A phenylalanine right beside the opening methionine marks one side of the binding site on this target, a universal stress protein from Euryarchaeota. A strand and stretches of helix make up much of the remaining surface, which faces a 63-residue minibinder. Every structure and binding outcome here is computed, and none is measured.

Target sequence: MFEKILAATDGSEHGLRAAKVAVELGKISGGKVYAVYVADTQRTAHLPDDMLLFSIKELLLKEGKEAIKQVQELAEKNGVDFDGAVVEGNPSDEIISYAKKKGANVIIVGAVGRTGLDKFLLGSVAEKVVRNSRIPVLTVPREES

Starting binder sequence: EPPVDYVPEDFEFYGPVFTLTLPSGVEYNIYARPPTEEEAEELAEELFALLLEKEEIQRRARQ

A model of the two together, with the target as the first chain:
Amino acid sequence: MFEKILAATDGSEHGLRAAKVAVELGKISGGKVYAVYVADTQRTAHLPDDMLLFSIKELLLKEGKEAIKQVQELAEKNGVDFDGAVVEGNPSDEIISYAKKKGANVIIVGAVGRTGLDKFLLGSVAEKVVRNSRIPVLTVPREES
Amino acid sequence: EPPVDYVPEDFEFYGPVFTLTLPSGVEYNIYARPPTEEEAEELAEELFALLLEKEEIQRRARQ
Repeated sequence: MFEKILAATDGSEHGLRAAKVAVELGKISGGKVYAVYVADTQRTAHLPDDMLLFSIKELLLKEGKEAIKQVQELAEKNGVDFDGAVVEGNPSDEIISYAKKKGANVIIVGAVGRTGLDKFLLGSVAEKVVRNSRIPVLTVPREES
Repeated sequence: EPPVDYVPEDFEFYGPVFTLTLPSGVEYNIYARPPTEEEAEELAEELFALLLEKEEIQRRARQ
């Protein structure tokens, strides 16, 4: 039953493609699509300069807003009910928490992250979501460039 | 007995419950902890139908 579909995106081409799959499935199922971008602020927590930390956080939030806007526009073009969010934190934890909060029936993630790892291996975020989620997870394969 | 950072259930969860191969050759993996085999099969069948329809729509749009 695919009434509420959550997509996680990191703003990369592959992450946006996973969100596009979610929108396309929502169009066919008549379901609502939720998209989440997680600004991973833990990777910057050890930086010594508070102004540098603030600047990097702003860049991540801006990237997240742009990614969510692209998915929103696609959902609107296809007549799909949509809600998107940019949150801060650990990516896998926040994806699972957001999915629970919205009552998602399925989580859609890219099999690989920004680095473009081999399609036979899960990226670190996807692996952690798969390992820790009680909600079914559909991983989207890397497509040809 | 291994410490908390060594989690044995990782070995039990390494494979997808289903791998759905579409006519295009594209493979989608489903990871789930279903209560029963019947529920797992229903999930896979429903996802396969949706993914198949998605590919057909995309194929028609490319013509």

Each step makes its swaps in the template, the best binder so far. Residues belong to the binder unless marked as the target's.

## Step 1: N29->Y

Would N29->Y, in the binder's third strand, count as an affinity-maturing change?

Prediction: No, modelled affinity stays flat. N29 pairs backbone to backbone with target T139 and makes a further hydrogen bond to it. Tyrosine loses that extra bond but preserves the pairing, which suggests that the main chain matters most here. The template keeps N29.

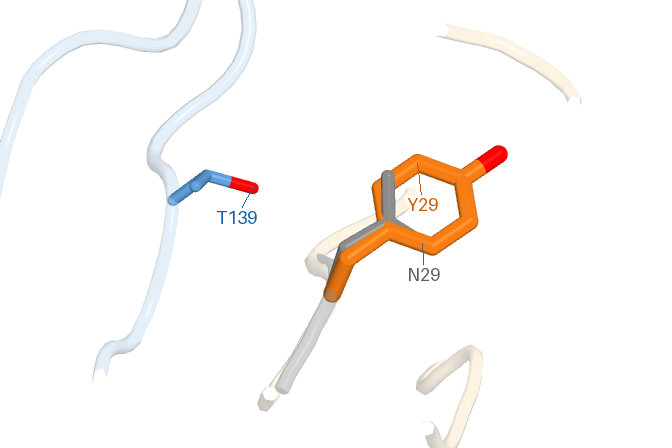
N29->Y beside target T139, with the old side chain in gray, the new one in orange and the target in blue. The close-ups each come from a single predicted structure, whose polar contacts are dashed; the text follows the consensus of the predictions, so the two can differ.

## Step 2: P34->A

Does P34->A, in the loop after that strand, enhance binding?

Prediction: Yes, binding is expected to improve. Neither residue holds a lasting contact with the target, but the neighbors gain some. Y31 settles against target V137, while R33 meets target R134 and hydrogen bonds to the backbone of target V130. Removing the rigid proline may let the loop fit better. A34 enters the template.

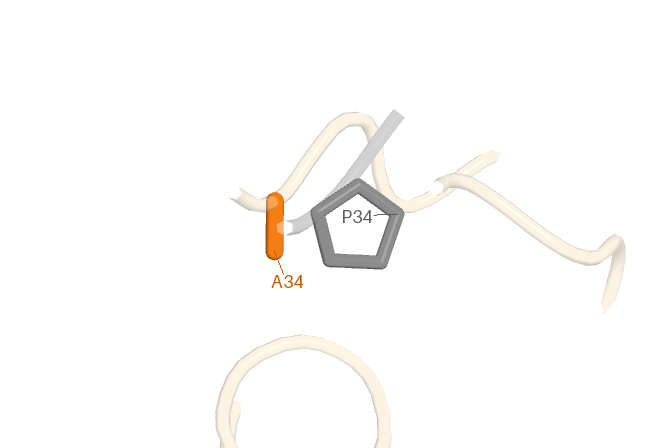
P34->A, with no target residue near enough to draw.

## Step 3: Y28->F

How does Y28->F, in the third strand, alter the interaction?

Prediction: The modelled interaction is greatly diminished. Y28 lies against target L138, V140 and P141, whereas the phenylalanine variant cannot be placed on the target with confidence. Only the hydroxyl is removed, so it appears important, although these packing contacts do not explain why. Y28 stays.

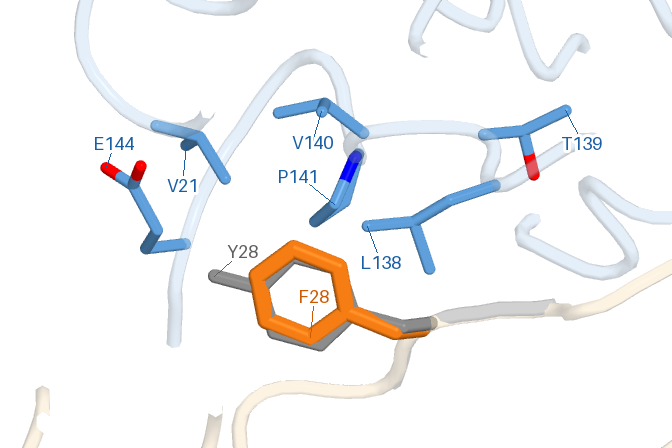
Y28->F among target V21, L138, T139, V140, P141 and E144.

## Step 4: E1->D

Would E1->D, at the binder's N-terminus, tighten or loosen its grip?

Prediction: Neither, most likely. The swap shortens the side chain and conserves its charge, and neither acid engages the target steadily. Elsewhere, E46 gains contact with target M1 to no evident benefit. The template is unchanged.

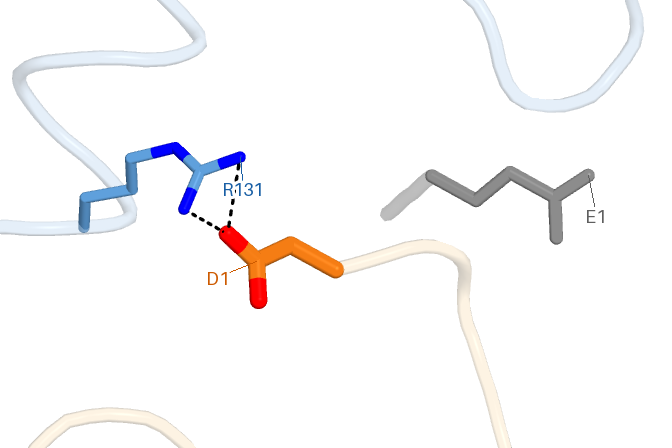
E1->D and target R131, with the old binder laid onto the new pose.

## Step 5: F13->R/K54->R

Would F13->R/K54->R, in the first and second helices, mature affinity?

Prediction: Yes, computed affinity rises. F13 has no stable contact in the template, while R13 grazes target E127 and R131. R54 keeps the lysine's packing against target V21 and E24 and its salt bridge to E24, and also reaches target L25.

Y14 now hydrogen bonds to target E127 and rests against it and target V130. In exchange, V26 leaves target P141, R33 leaves target P136, and Q58 loses its hydrogen bond to target E24. Arginine plausibly suits the nearby target glutamates, but neither swap can be credited alone. Both are carried forward.

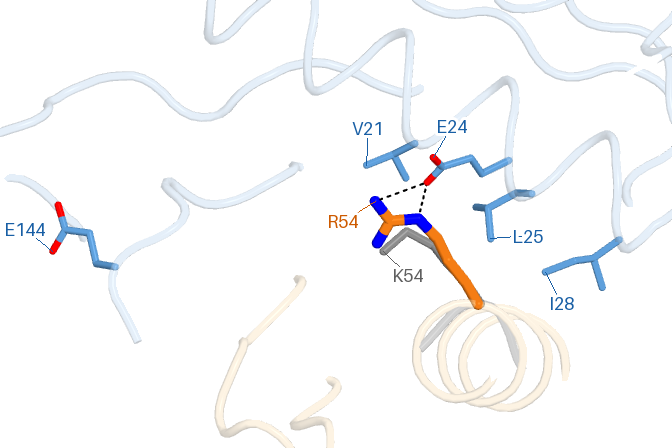
K54->R with target V21, E24, L25, I28 and E144.

## Step 6: Y31->F

Is binding enhanced by Y31->F, in the third strand?

Prediction: No, modelled binding is essentially unaltered. Both residues touch target V130, V137 and T139 and pair with the backbone of V137. Phenylalanine also reaches target F120. This hydroxyl seems dispensable, unlike that of Y28, but the template retains Y31.

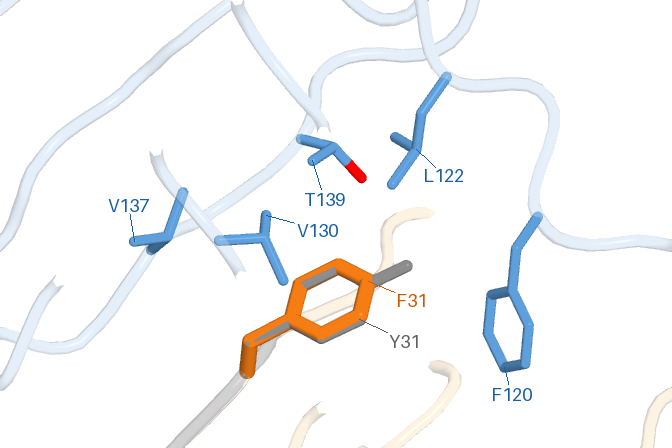
Y31->F among target F120, L122, V130, V137 and T139.

## Step 7: L43->I

What does L43->I, in the second helix, do to the interaction?

Prediction: The computed interaction stays much the same. Leucine contacts target M1, F2 and P136, and isoleucine keeps F2 and P136. R33 also slips off target R134. A similarly sized hydrophobic residue apparently covers this nonpolar patch about as well. L43 remains.

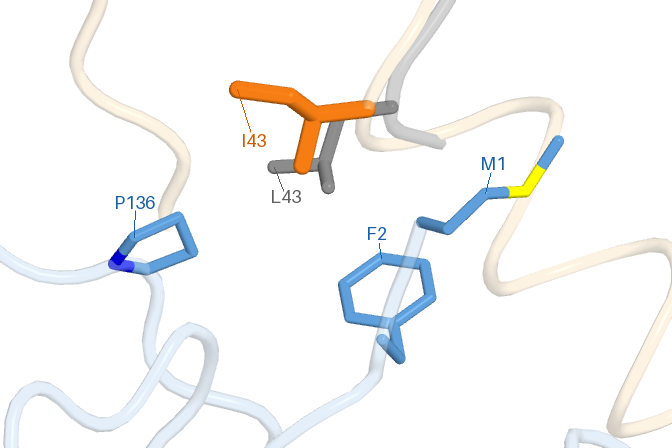
L43->I beside target M1, F2 and P136.

## Step 8: I30->K

Would I30->K, in the third strand, tighten or loosen the hold on the target?

Prediction: It is expected to loosen it sharply. I30 nestles against target P136, V137 and L138, and with lysine no reliable binding arrangement emerges. The likely cause is the cost of burying a charge against nonpolar residues, just where the strands pair. I30 is kept.

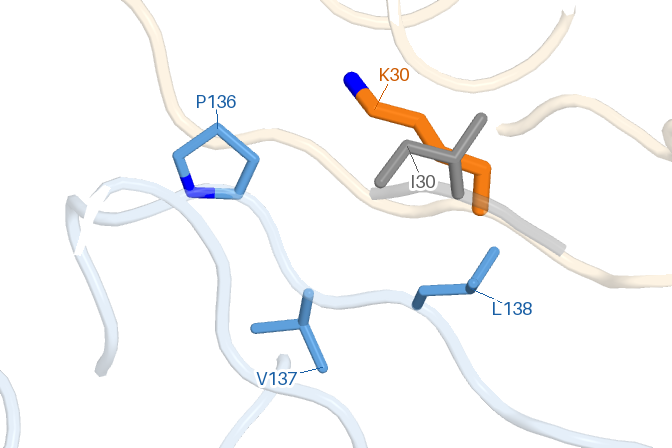
I30->K with target P136, V137 and L138.

## Step 9: P35->Y

Is P35->Y, in the loop following the third strand, an affinity-maturing swap?

Prediction: Yes, predicted affinity rises by a wide margin. Proline makes no sustained contact, whereas tyrosine lies against target P136. Aromatic rings often pack well against proline, which may explain the gain.

The surroundings shift too. V26 regains target P141, R33 leans on target R131, and A34 takes over from R33 against target R134. Y31 stops packing against target V137, and R33 loses a hydrogen bond to the backbone of target S133. Y35 joins the template.

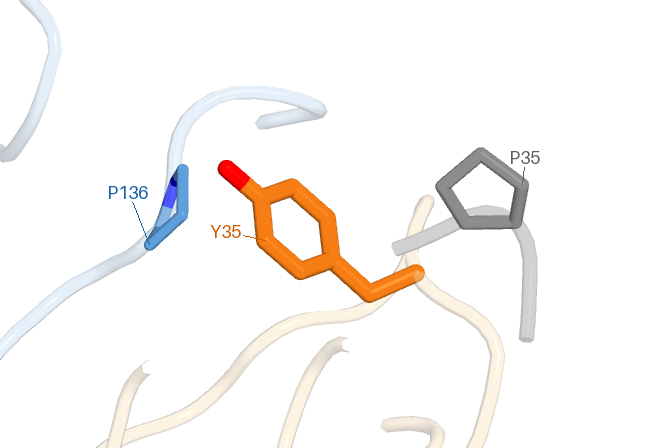
P35->Y next to target P136.

## Step 10: L43->I

With Y35 in place, does L43->I enhance binding?

Prediction: No, computed binding hardly moves. Isoleucine again gives up target M1 and retains target F2 and P136. Having Y35 against the same target proline seems to create no preference between the isomers. The template keeps leucine.

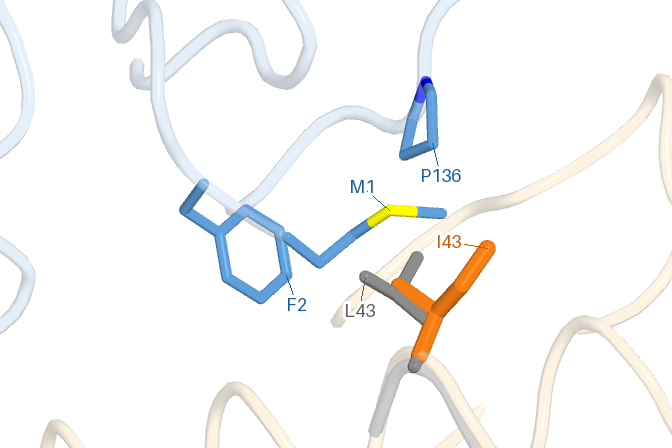
L43->I with target M1, F2 and P136.

## Step 11: R54->V

How does R54->V, in the second helix, change the interaction?

Prediction: The modelled interaction is diminished. In this template, arginine lies along target V21 and E24 and forms salt bridges with target E24 and E144. Valine touches target E24, L25 and I28 but has no charge to pair.

Elsewhere, Y28 gains target V21 and L47 gains target L25, while L50 loses target S29. The new packing probably fails to repay the lost salt bridges. R54 stays.

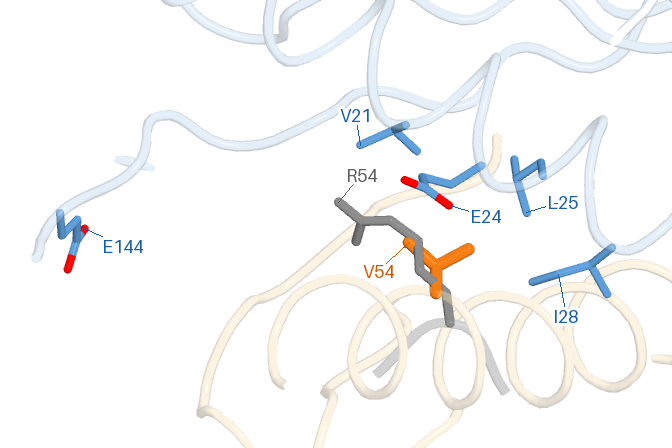
R54->V among target V21, E24, L25, I28 and E144.

## Step 12: D5->R

Would D5->R, in the first strand, tighten or loosen the grip?

Prediction: It is expected to tighten it. Neither residue is in steady touch with the target, so contacts do not explain the result. Reversing the charge might affect longer-range electrostatics or the binder's own fold. R5 is carried forward.

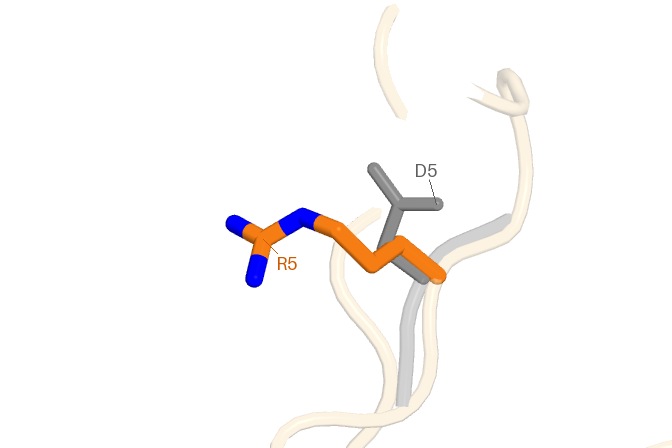
D5->R, with no target residue close enough to show.

## Step 13: E53->K

Would E53->K, in the second helix, mature affinity?

Prediction: No, predicted affinity stays level. Glutamate and lysine both rest against target I28, presumably through the nonpolar parts of their side chains, so the sign of the charge seems to matter little. E53 is retained.

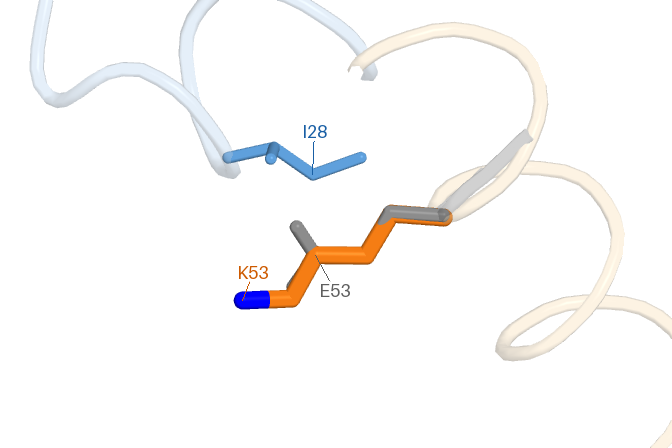
E53->K beside target I28.

## Step 14: R33->Q/L43->F

Is binding enhanced by R33->Q/L43->F, which combines a loop swap with one in the second helix?

Prediction: No, modelled binding is about the same. Glutamine preserves the hydrogen bond to the backbone of target R131 but loses arginine's packing against target R131 and S133. The larger F43 adds target M1 and V106 to leucine's contacts with target F2 and P136. A loss may offset a gain, or both swaps may be neutral. Neither is adopted.

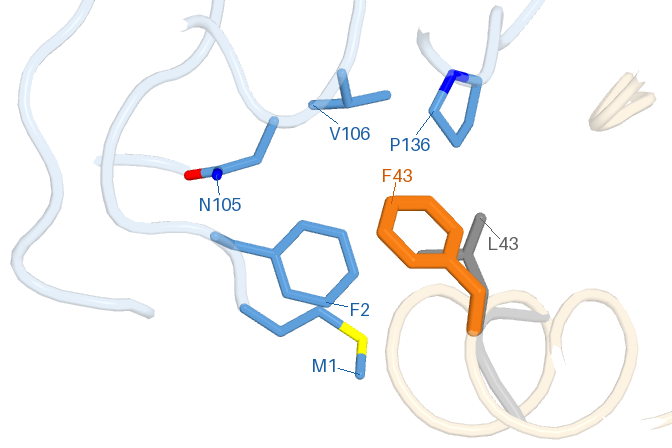
L43->F among target M1, F2, N105, V106 and P136.

## Step 15: A32->I

How does A32->I, just past the third strand, affect the interaction?

Prediction: The computed interaction weakens. Alanine only brushes target P136. Isoleucine makes fuller contact with it, but E46 comes away from target F2. The branched side chain may be too bulky for this spot and nudge the second helix out of place. A32 stays.

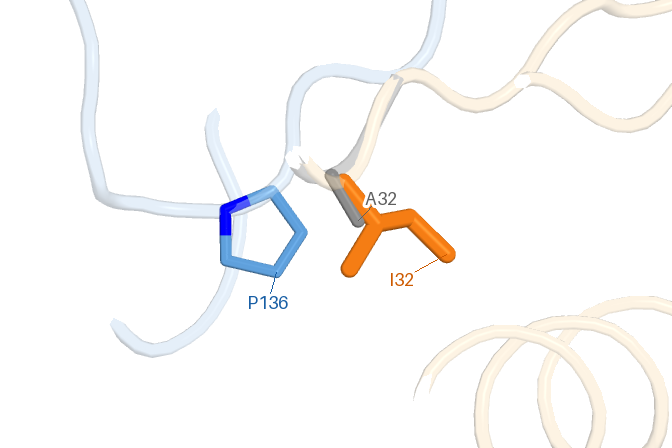
A32->I next to target P136.

## Step 16: E53->A

Would E53->A tighten or loosen the second helix's hold?

Prediction: Probably neither. Even alanine maintains the contact that glutamate makes with target I28. Together with the lysine variant, this suggests that neither length nor charge is critical here. The template keeps E53.

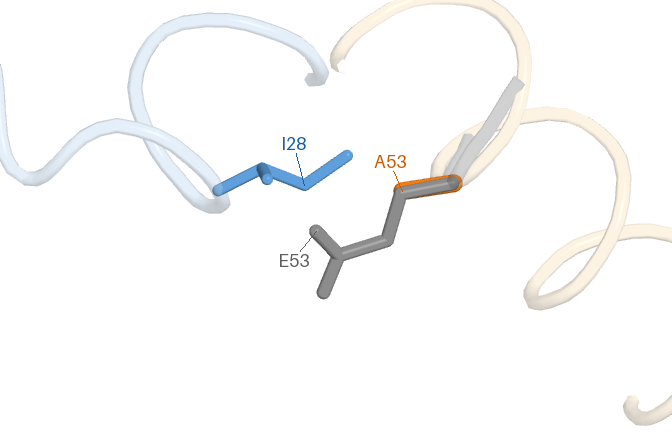
E53->A beside target I28.

## Step 17: L43->I

With R5 now in the template, would L43->I be affinity-maturing?

Prediction: No, modelled affinity is flat again. Leucine contacts target F2 and P136, while isoleucine this time contacts target M1 and P136. Every residue tried here is hydrophobic and reaches that proline, which may be all the position requires. L43 remains.

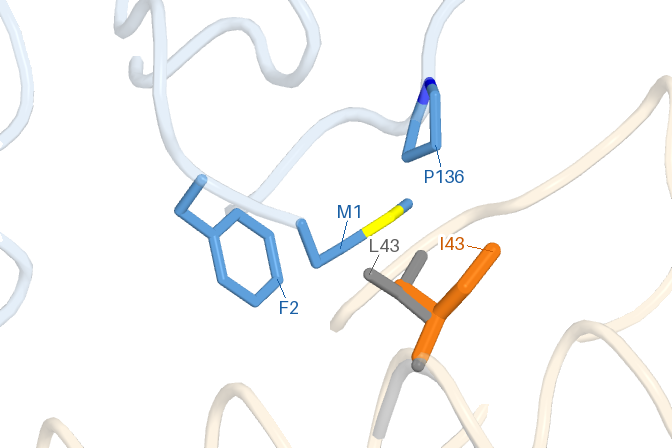
L43->I near target M1, F2 and P136.

## Step 18: Y28->D

Does Y28->D, in the third strand, enhance binding?

Prediction: No, predicted binding is greatly diminished. Tyrosine spans target L138, V140 and P141, but aspartate reaches only V140. A short, charged side chain is probably a poor match for this nonpolar surface. Since phenylalanine also fares badly, the position appears to need both the ring and its hydroxyl. Y28 is kept.

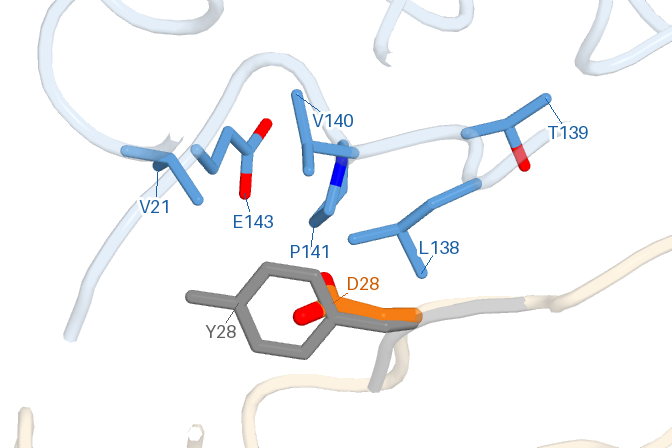
Y28->D among target V21, L138, T139, V140, P141 and E143.

## What the target wants

The best design overall carries D5->R/F13->R/P34->A/P35->Y/K54->R. It is predicted to bind far better than the starting binder, and its interface is modelled with confidence.

Final binder sequence: EPPVRYVPEDFERYGPVFTLTLPSGVEYNIYARAYTEEEAEELAEELFALLLEREEIQRRARQ

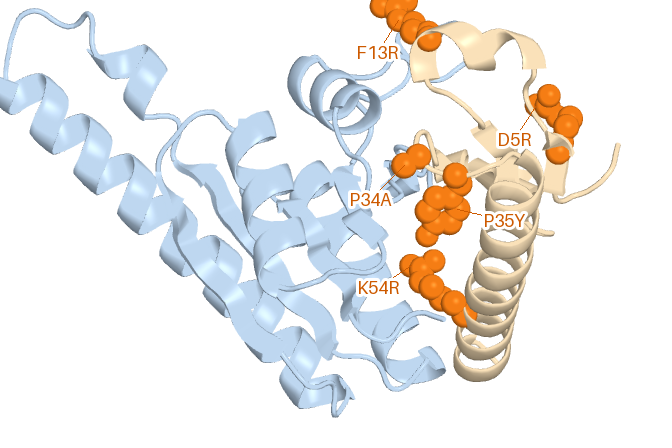
The whole final complex, with the target in pale blue, the binder in pale orange and side chains that differ from the start as orange spheres.

The predictions favor a binder strand that pairs with the target's, through the backbones of positions 29 and 31 against target T139 and V137. Those positions tolerate the side chains tried. Their neighbors are stricter, calling for tyrosine at 28 and a hydrophobic residue such as isoleucine at 30. In the following loop, the preference is for a small residue at 32, alanine over proline at 34, and tyrosine at 35 against target P136.

Along the second helix, nonpolar residues at 43, 47, 50 and 51 cover the surface around target F2, L25 and I28, and a long, positive side chain at 54 pairs with target E24. Positions 43 and 53 allow some variety. In the final model, R13 forms a salt bridge and Y14 a hydrogen bond with target E127, although R13 also sits near the like charge of target R131. Arginine at 5 is favored without any steady contact.

The changes to avoid, on these predictions, are replacing the tyrosine at 28, even with phenylalanine, putting a charge at 30, adding branched bulk at 32, and trading the salt bridges at 54 for a short nonpolar side chain.